# Fitting a minibinder to a fructose transporter subunit

The starting design is a 65-residue helical minibinder. Its first helix lies across a largely hydrophobic face of the target, its second runs alongside a target helix, and its third points away. The target is PTS fructose transporter subunit IIA from Vagococcus.

Target sequence: MDILREEQIKVAATYANQAEVFTEIAAIAVAANIATQPMEVIASLKAREQEGTTGMMDGFAIPHGKSSAINRPGIIIISLKEGIEWQSLDGQAITFVVALLIPAGEAGTTHIKLLSKVARMLMQEPIKEALKLATTAKEIHQIINSNLGA

Starting design: MSEEEKRKIIATFKFFMQIFRDLNGDGNDSEYEEYFKEFVRELAKDLKDEDEFDELEFEFLKFLR

Modelled complex:
């Protein structure tokens, strides 16, 4: 049961702004059968962002959304060729996006453990550096899977 | 551990505590609290400095309110 497949990873992409990234997150999610309606996914990401930034530190952003349009928990990864403005906590432009998509109405031990593993991964400088240096979806997939468990 | 490294770890911790709340709601029953405690324990696994634990506990209590 793979939470992250290579088709959920886009490397060295170029977008003008956060809204274009949200659109791509939704498109990938629908193509990977994580979600059914891209506009509802986009709406959930935007609604969360209006409550405060999802831009963390060191070029990482963790946009996240909860919606009835999301069929199963999923991670979407997008690395960016050029950083974009995200109002991050440390003021840096975002170059690495880890999107978390959760179905509405359910709390479960599986996605709570997933969230803790993602958090612990992003607290580790060597892992963050490896992710930012990766040049293929396969590399990113291997780094993420080895730290999330398969 | 430097003060800057400590601040960075605490900021990351707070950031993910908010994500937990965003994704799991504001539950008040004992089952929700056990999930939340498990999340905090997993997040804190690599923190060994007693001062870091004290500060995280304080921030944890703030999120429960």
């Amino acid at each position: 049961m793979d939470i992250l497949r290579e088709e959920q990873i886009k490397v060295a992409a170029t977008y003008a702004n956060q809204a274009e990234v949200f659109t791509e997150i939704a498109a990938i999610a629908v193509a990977a059968n994580i979600a059914t309606q891209p506009m509802e996914v986009i709406a959930s990401l935007k609604a969360r962002e209006q409550e405060g930034t999802t831009g963390m530190m060191d070029g990482f952003a963790i946009p996240h959304g909860k919606s009835s349009a999301i069929n199963r928990p999923g991670i979407i990864i997008i690395s960016l060729k050029e950083g974009i403005e995200w109002q991050s906590l440390d003021g840096q432009a975002i170059t690495f996006v880890v999107a978390l998509l959760i179905p509405a109405g359910e709390a479960g031990t599986t996605h709570i453990k997933l969230l803790s593993k993602v958090a612990r991964m992003l607290m580790q400088e060597p892992i963050k550096e490896a992710l930012k240096l990766a040049t293929t979806a396969k590399e990113i997939h291997q780094i993420i899977n080895s730290n999330l468990g398969a | 551990m430097s003060e800057e490294e400590k601040r960075k770890i605490i900021a990351t911790f707070k950031f993910f505590m908010q994500i937990f709340r965003d994704l799991n709601g504001d539950g008040n029953d004992s089952e929700y609290e056990e999930y939340f405690k498990e999340f905090v324990r997993e997040l804190a696994k690599d923190l060994k400095d007693e001062d870091e634990f004290d500060e995280l506990e304080f921030e944890f209590l703030k999120f429960l309110r």

All structures and outcomes here are computed by a structure prediction model, not measured. Each trial makes swaps in the binder's baseline, the best design so far, and is compared with it.

## The aromatic side chains of helix 1

Q: Trial 1 makes F15N and E42K. Phe15 rests on target Thr54, Gly55, Met56, Ile62 and Leu89; Glu42 meets target Ser116 and Arg120. What follows?

A: The variant ranks worse, and the model cannot place it reliably. Losing the ring and putting a positive charge near target Arg120 could both contribute.

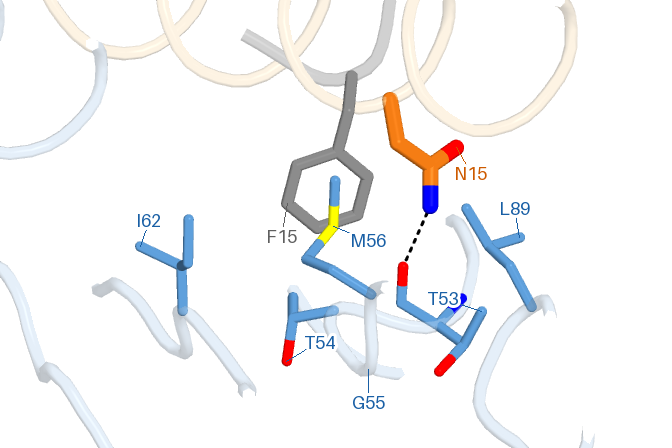
F15N by target Met56, Ile62 and Leu89, with the old side chain gray, the new one orange and target residues blue. These views use one predicted model apiece and draw its polar contacts as dashes; the text counts only contacts that most of the models share.

Q: Trial 2 pairs F16Y with E38D. Phe16 sits among target Ile62, Leu115, Val118, Ala119 and Leu122, while Glu38 has no steady partner. How does it fare?

A: The pair is predicted to diminish binding. Tyr16 touches target Met56, Ile62 and Ala119 but loses the rest, and Asp38 stays free. A hydroxyl probably suits this greasy pocket poorly.

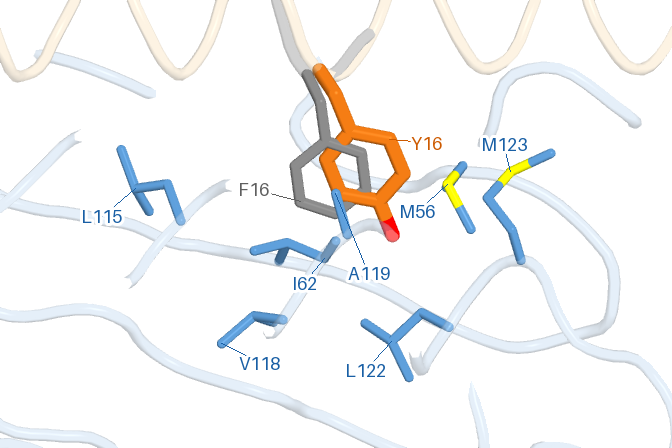
F16Y among target Ile62, Leu115, Val118 and Leu122.

Q: Trial 3 combines F15N, at the target's Met56 loop, with F20I, where Phe20 covers target Ile112 and Leu115. What is the effect?

A: It ranks far worse, with no dependable docking. Removing both rings likely strips away too much hydrophobic surface.

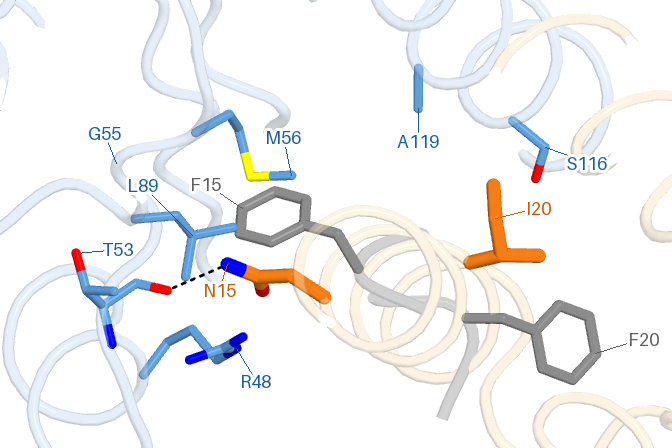
F15N and F20I, with target Met56, Leu89, Ser116 and Ala119.

## The charged rim and helix 2

Q: Trial 4 tries K8R and D46E. Lys8 forms salt bridges with target Asp58 and Glu125, and Asp46 with target Arg120. What do longer side chains do?

A: Predicted binding is about unchanged, so the baseline stays. Arg8 keeps the bridge to target Asp58, while Glu46 only grazes target Gln124. The lost bridges seem dispensable.

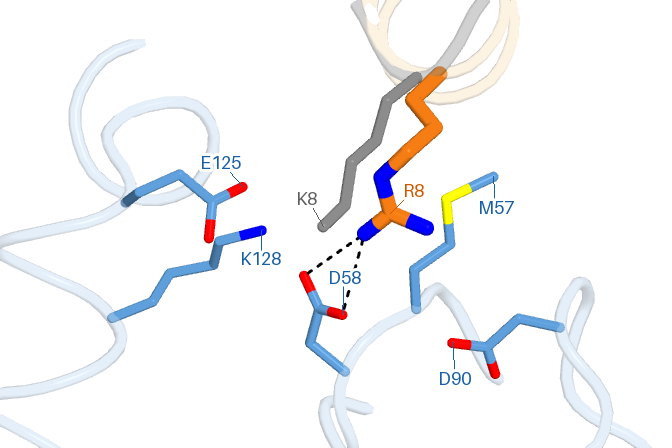
K8R near target Asp58, Glu125 and Lys128.

Q: Trial 5 makes Y35K and K45E. Tyr35 touches target Thr109 and Ile112; Lys45 lies against target Arg120. What happens?

A: The swaps are predicted to stabilize the complex, and both enter the baseline. Lys35 still touches target Ile112, and Glu45 has no steady contact. Relief of repulsion with the arginine is a plausible cause.

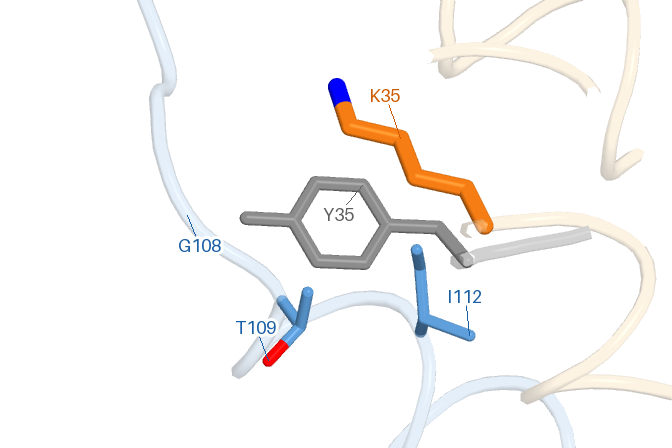
Y35K beside target Thr109 and Ile112.

Q: Trial 6 brings E42L and D46G. Glu42 touches target Ser116, and Asp46 holds its salt bridge to target Arg120. What is the result?

A: This design ranks better and becomes the baseline. Leu42 lies against target Lys113 and Ser116, while Gly46 merely brushes the arginine. Leucine's fit along the helix may outweigh an exposed salt bridge.

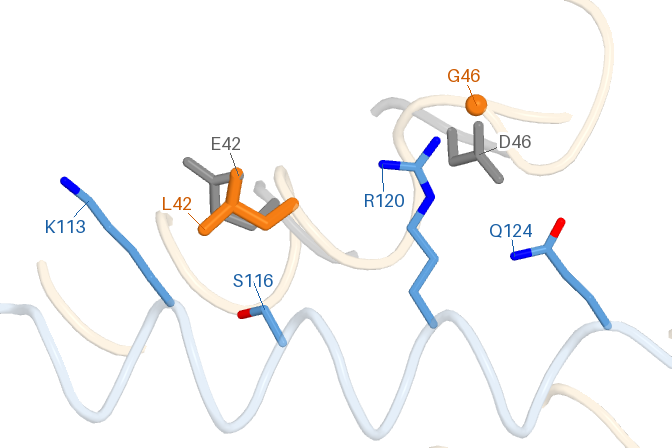
E42L and D46G along target Lys113, Ser116 and Arg120.

## The central hydrophobic face and its borders

Q: Trial 7 introduces F16K and F39M. Phe16 fills the pocket around target Val118 and Leu122; Phe39 touches target Leu115 and Ser116. How does it rank?

A: Far worse, and the model finds no convincing arrangement. Burying lysine's charge is the likely problem, though Met39 may contribute.

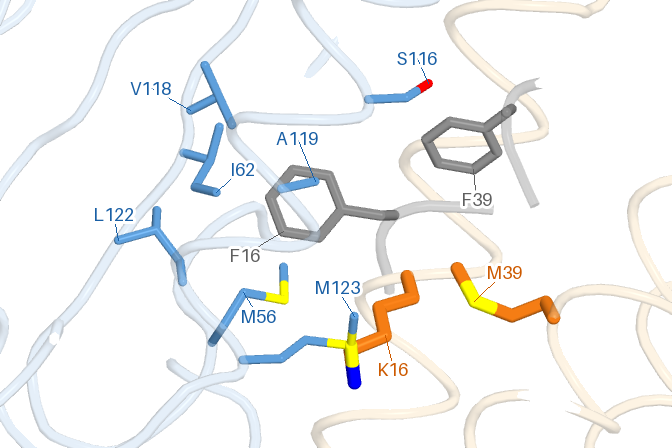
F16K and F39M, with target Ile62, Ser116, Val118 and Leu122.

Q: Trial 8 makes F15G and L42H. Phe15 covers the target's Met56 loop, and Leu42 meets target Lys113 and Ser116. What changes?

A: The variant is predicted to bind more weakly. Gly15 hardly reaches target Met56, and His42 only skims target Ser116 and Arg120. Both sites lose close packing, which probably explains the drop.

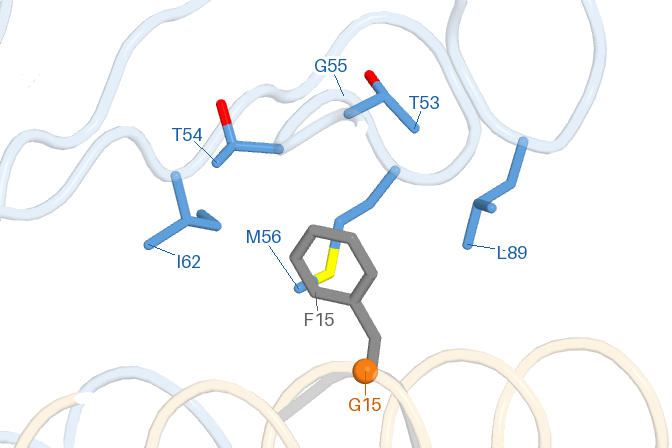
F15G by target Thr54, Met56, Ile62 and Leu89.

Q: Trial 9 tests I9V and D22E. Ile9 touches target Met123; Asp22 has a salt bridge to target Arg48 and a hydrogen bond to target His64. What results?

A: The ranking barely moves, and neither swap is kept. Val9 and Glu22 preserve those interactions, suggesting some tolerance for length.

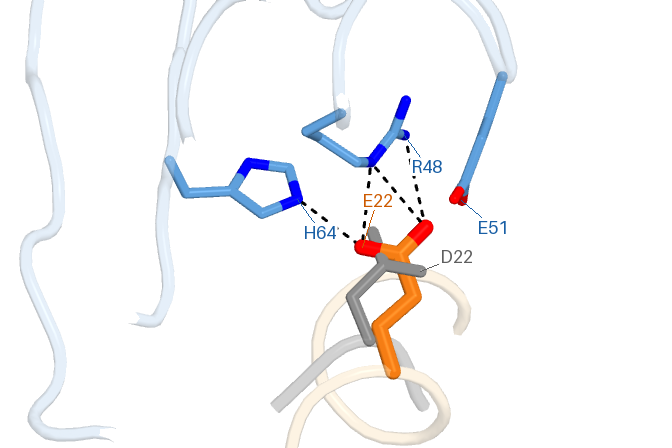
D22E near target Arg48, Glu51 and His64.

Q: Trial 10 pairs F20Q with L47V. Phe20 rests on target Ile112 and Leu115, and Leu47, in a loop, on target Met123. What follows?

A: The model finds this design much less likely to bind. The binder shifts: Gln20 just brushes target Ser116 and Arg120, Val47 loses contact, and Lys8 loses its salt bridges. Phe20 may help hold helix 1 in register.

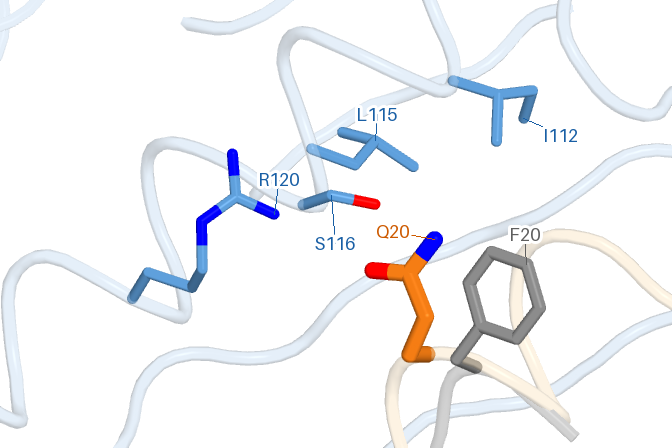
F20Q with target Ile112, Leu115, Ser116 and Arg120.

Q: Trial 11 makes K8E and I19N. Lys8 pairs with target Asp58 and Glu125; Ile19 sits against target Ile62, His64 and Leu115. What is the effect?

A: The swaps are predicted to destabilize the complex greatly, leaving its geometry uncertain. An acid facing acids and an amide in a hydrophobic site are both plausible causes.

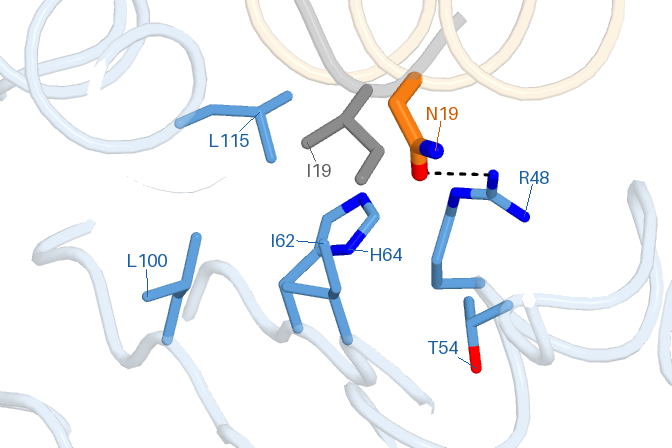
I19N among target Ile62, His64 and Leu115.

## Around the target's His111 and Met123

Q: Trial 12 introduces L23F and E38F. Leu23 touches target Ile102, with a backbone hydrogen bond to target Lys66; Glu38 grazes target Ile112. What do the rings do?

A: They are predicted to boost binding, and both join the baseline. Phe23 keeps its contacts and adds target His64, Leu100 and His111. Phe38 covers target Thr109, Ile112 and Lys113. Each appears to fill unused space, though their shares cannot be separated.

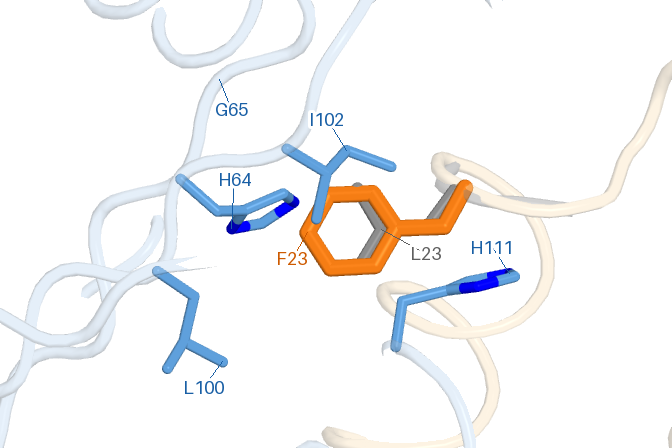
L23F among target His64, Leu100, Ile102 and His111.

Q: Trial 13 tries L43V and E55I. Leu43 touches target Ser116, Ala119 and Met123; Glu55, on helix 3, has no steady partner. How does it compare?

A: It ranks about level, so the baseline stands. Val43 gives up only target Ala119, apparently a minor contact, and Ile55 stays clear of the target.

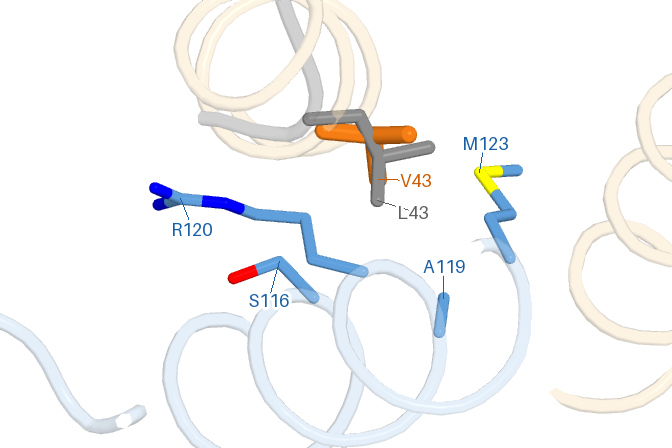
L43V beside target Ser116, Ala119 and Met123.

Q: Trial 14 makes I9F and N24D. Ile9 touches target Met123, and Asn24 hydrogen-bonds to target His111. What happens?

A: Predicted binding weakens. Phe9 and Asp24 keep those partners, so the contacts do not explain the loss.

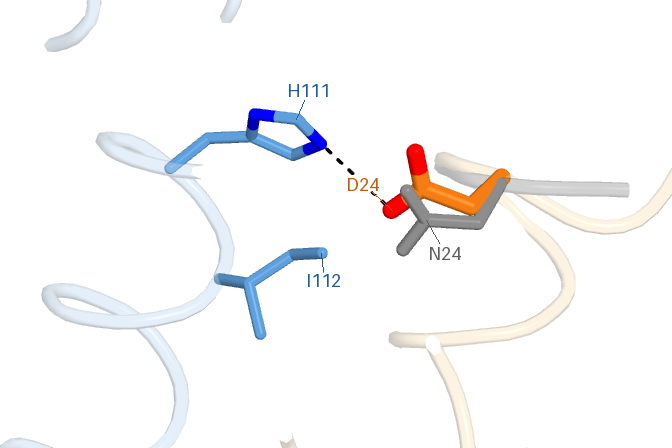
N24D near target His111 and Ile112.

Q: Trial 15 combines F20N and F23I. Phe20 covers target Ile112 and Leu115; Phe23 fills the site around target His64 and Leu100. What is the outcome?

A: The design ranks far worse. Asn20 makes no steady contact, Ile23 reaches only target Ile102 and Leu115, and Asn24 loses its hydrogen bond. This end of helix 1 seems to need aromatic bulk.

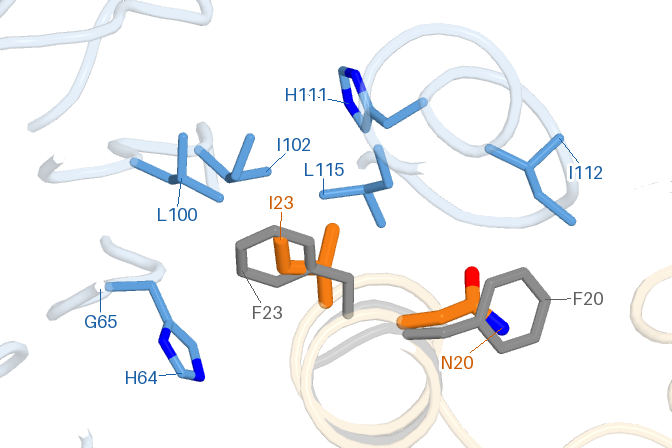
F23I and F20N, with target His64, Leu100, Ile102 and Ile112.

Q: Trial 16 joins K8R and L43V. Lys8 bridges to target Asp58 and Glu125, while Leu43 touches target Ser116, Ala119 and Met123. What do they do together?

A: The variant is more likely to bind, by the model, and becomes the baseline. Arg8 keeps both bridges, and Val43 lets go of target Ala119. The contacts offer no clear reason, and each swap appeared earlier in a neutral pair.

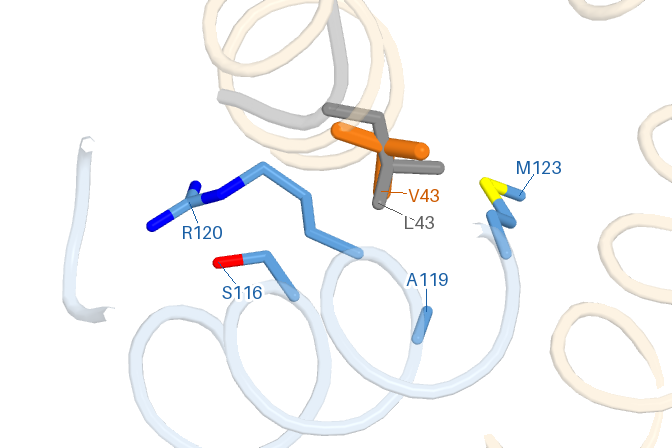
L43V against target Ser116, Ala119 and Met123.

Q: Trial 17 pairs I9F, where Ile9 meets target Met123, with L61E, at a helix 3 position without steady target contact. How does it fare?

A: It ranks worse. Phe9 still touches target Met123 and Glu61 stays free, while Phe16 loses target Met56 and Phe23 loses target His111. Both trials with Phe9 decline, hinting that it is too bulky, though it is never tested alone.

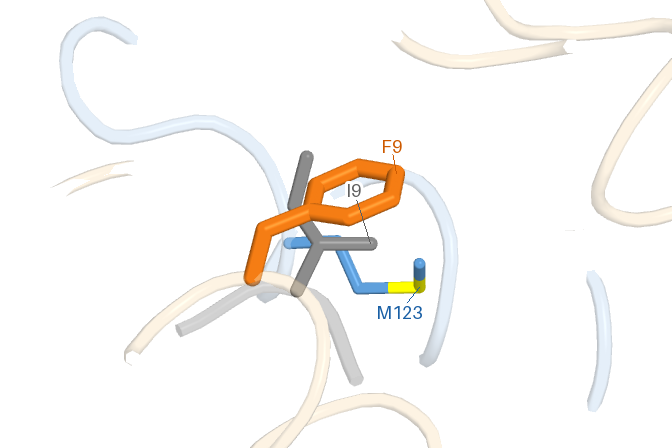
I9F next to target Met123.

Q: Trial 18 makes T12I and K48T. Thr12 touches target Met123; the binder's Lys48, in a loop, has no steady partner. What results?

A: Predicted binding holds roughly steady, and neither swap is kept. Ile12 adds target Met56 and Met57, while Thr48 stays free. Extra contact evidently need not improve the ranking.

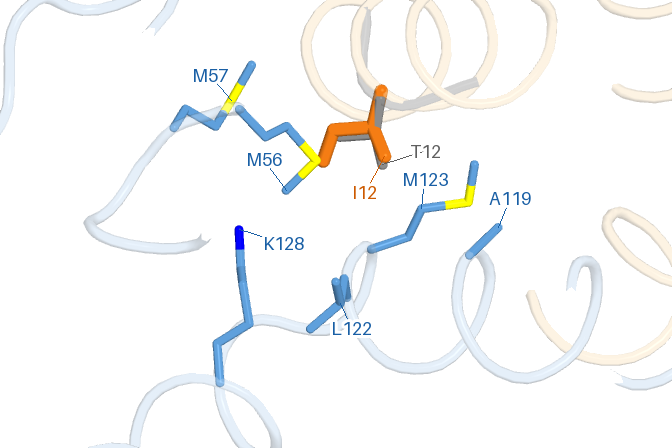
T12I among target Met56, Met57 and Met123.

## What this target wants

The best design comes from trial 16 and carries K8R, L23F, Y35K, E38F, E42L, L43V, K45E and D46G. It ranks far better than the start, with a confidently predicted interface.

Final design: MSEEEKRRIIATFKFFMQIFRDFNGDGNDSEYEEKFKFFVRLVAEGLKDEDEFDELEFEFLKFLR

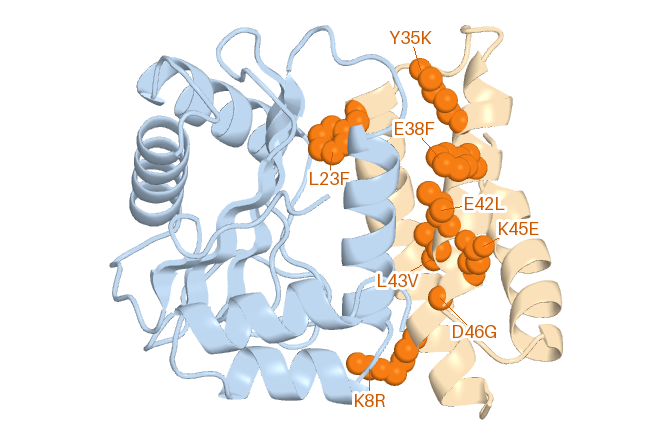
The final complex, with the target pale blue, the binder pale orange and side chains that differ from the start as orange spheres.

Because the swaps come in pairs, lessons about single positions are inferences. The predictions favor a hydrophobic stripe on binder helix 1: Phe15 on the target's Met56 loop, Phe16 in the pocket by target Val118 and Leu122, Ile19 and Phe20 over target Leu115, and Phe23 against target Leu100 and His111. On helix 2, they favor Phe38, Phe39 and Leu42 along the target helix from Thr109 to Ser116, with a modest aliphatic side chain at 43.

At the rim, the favored designs have a positive residue at binder position 8 facing target Asp58 and Glu125, an acid at 22 facing target Arg48, and no positive charge at 45 beside target Arg120. The predictions disfavor polar, charged or smaller replacements in the helix 1 stripe, even tyrosine at 16, and probably a bulky ring at 9.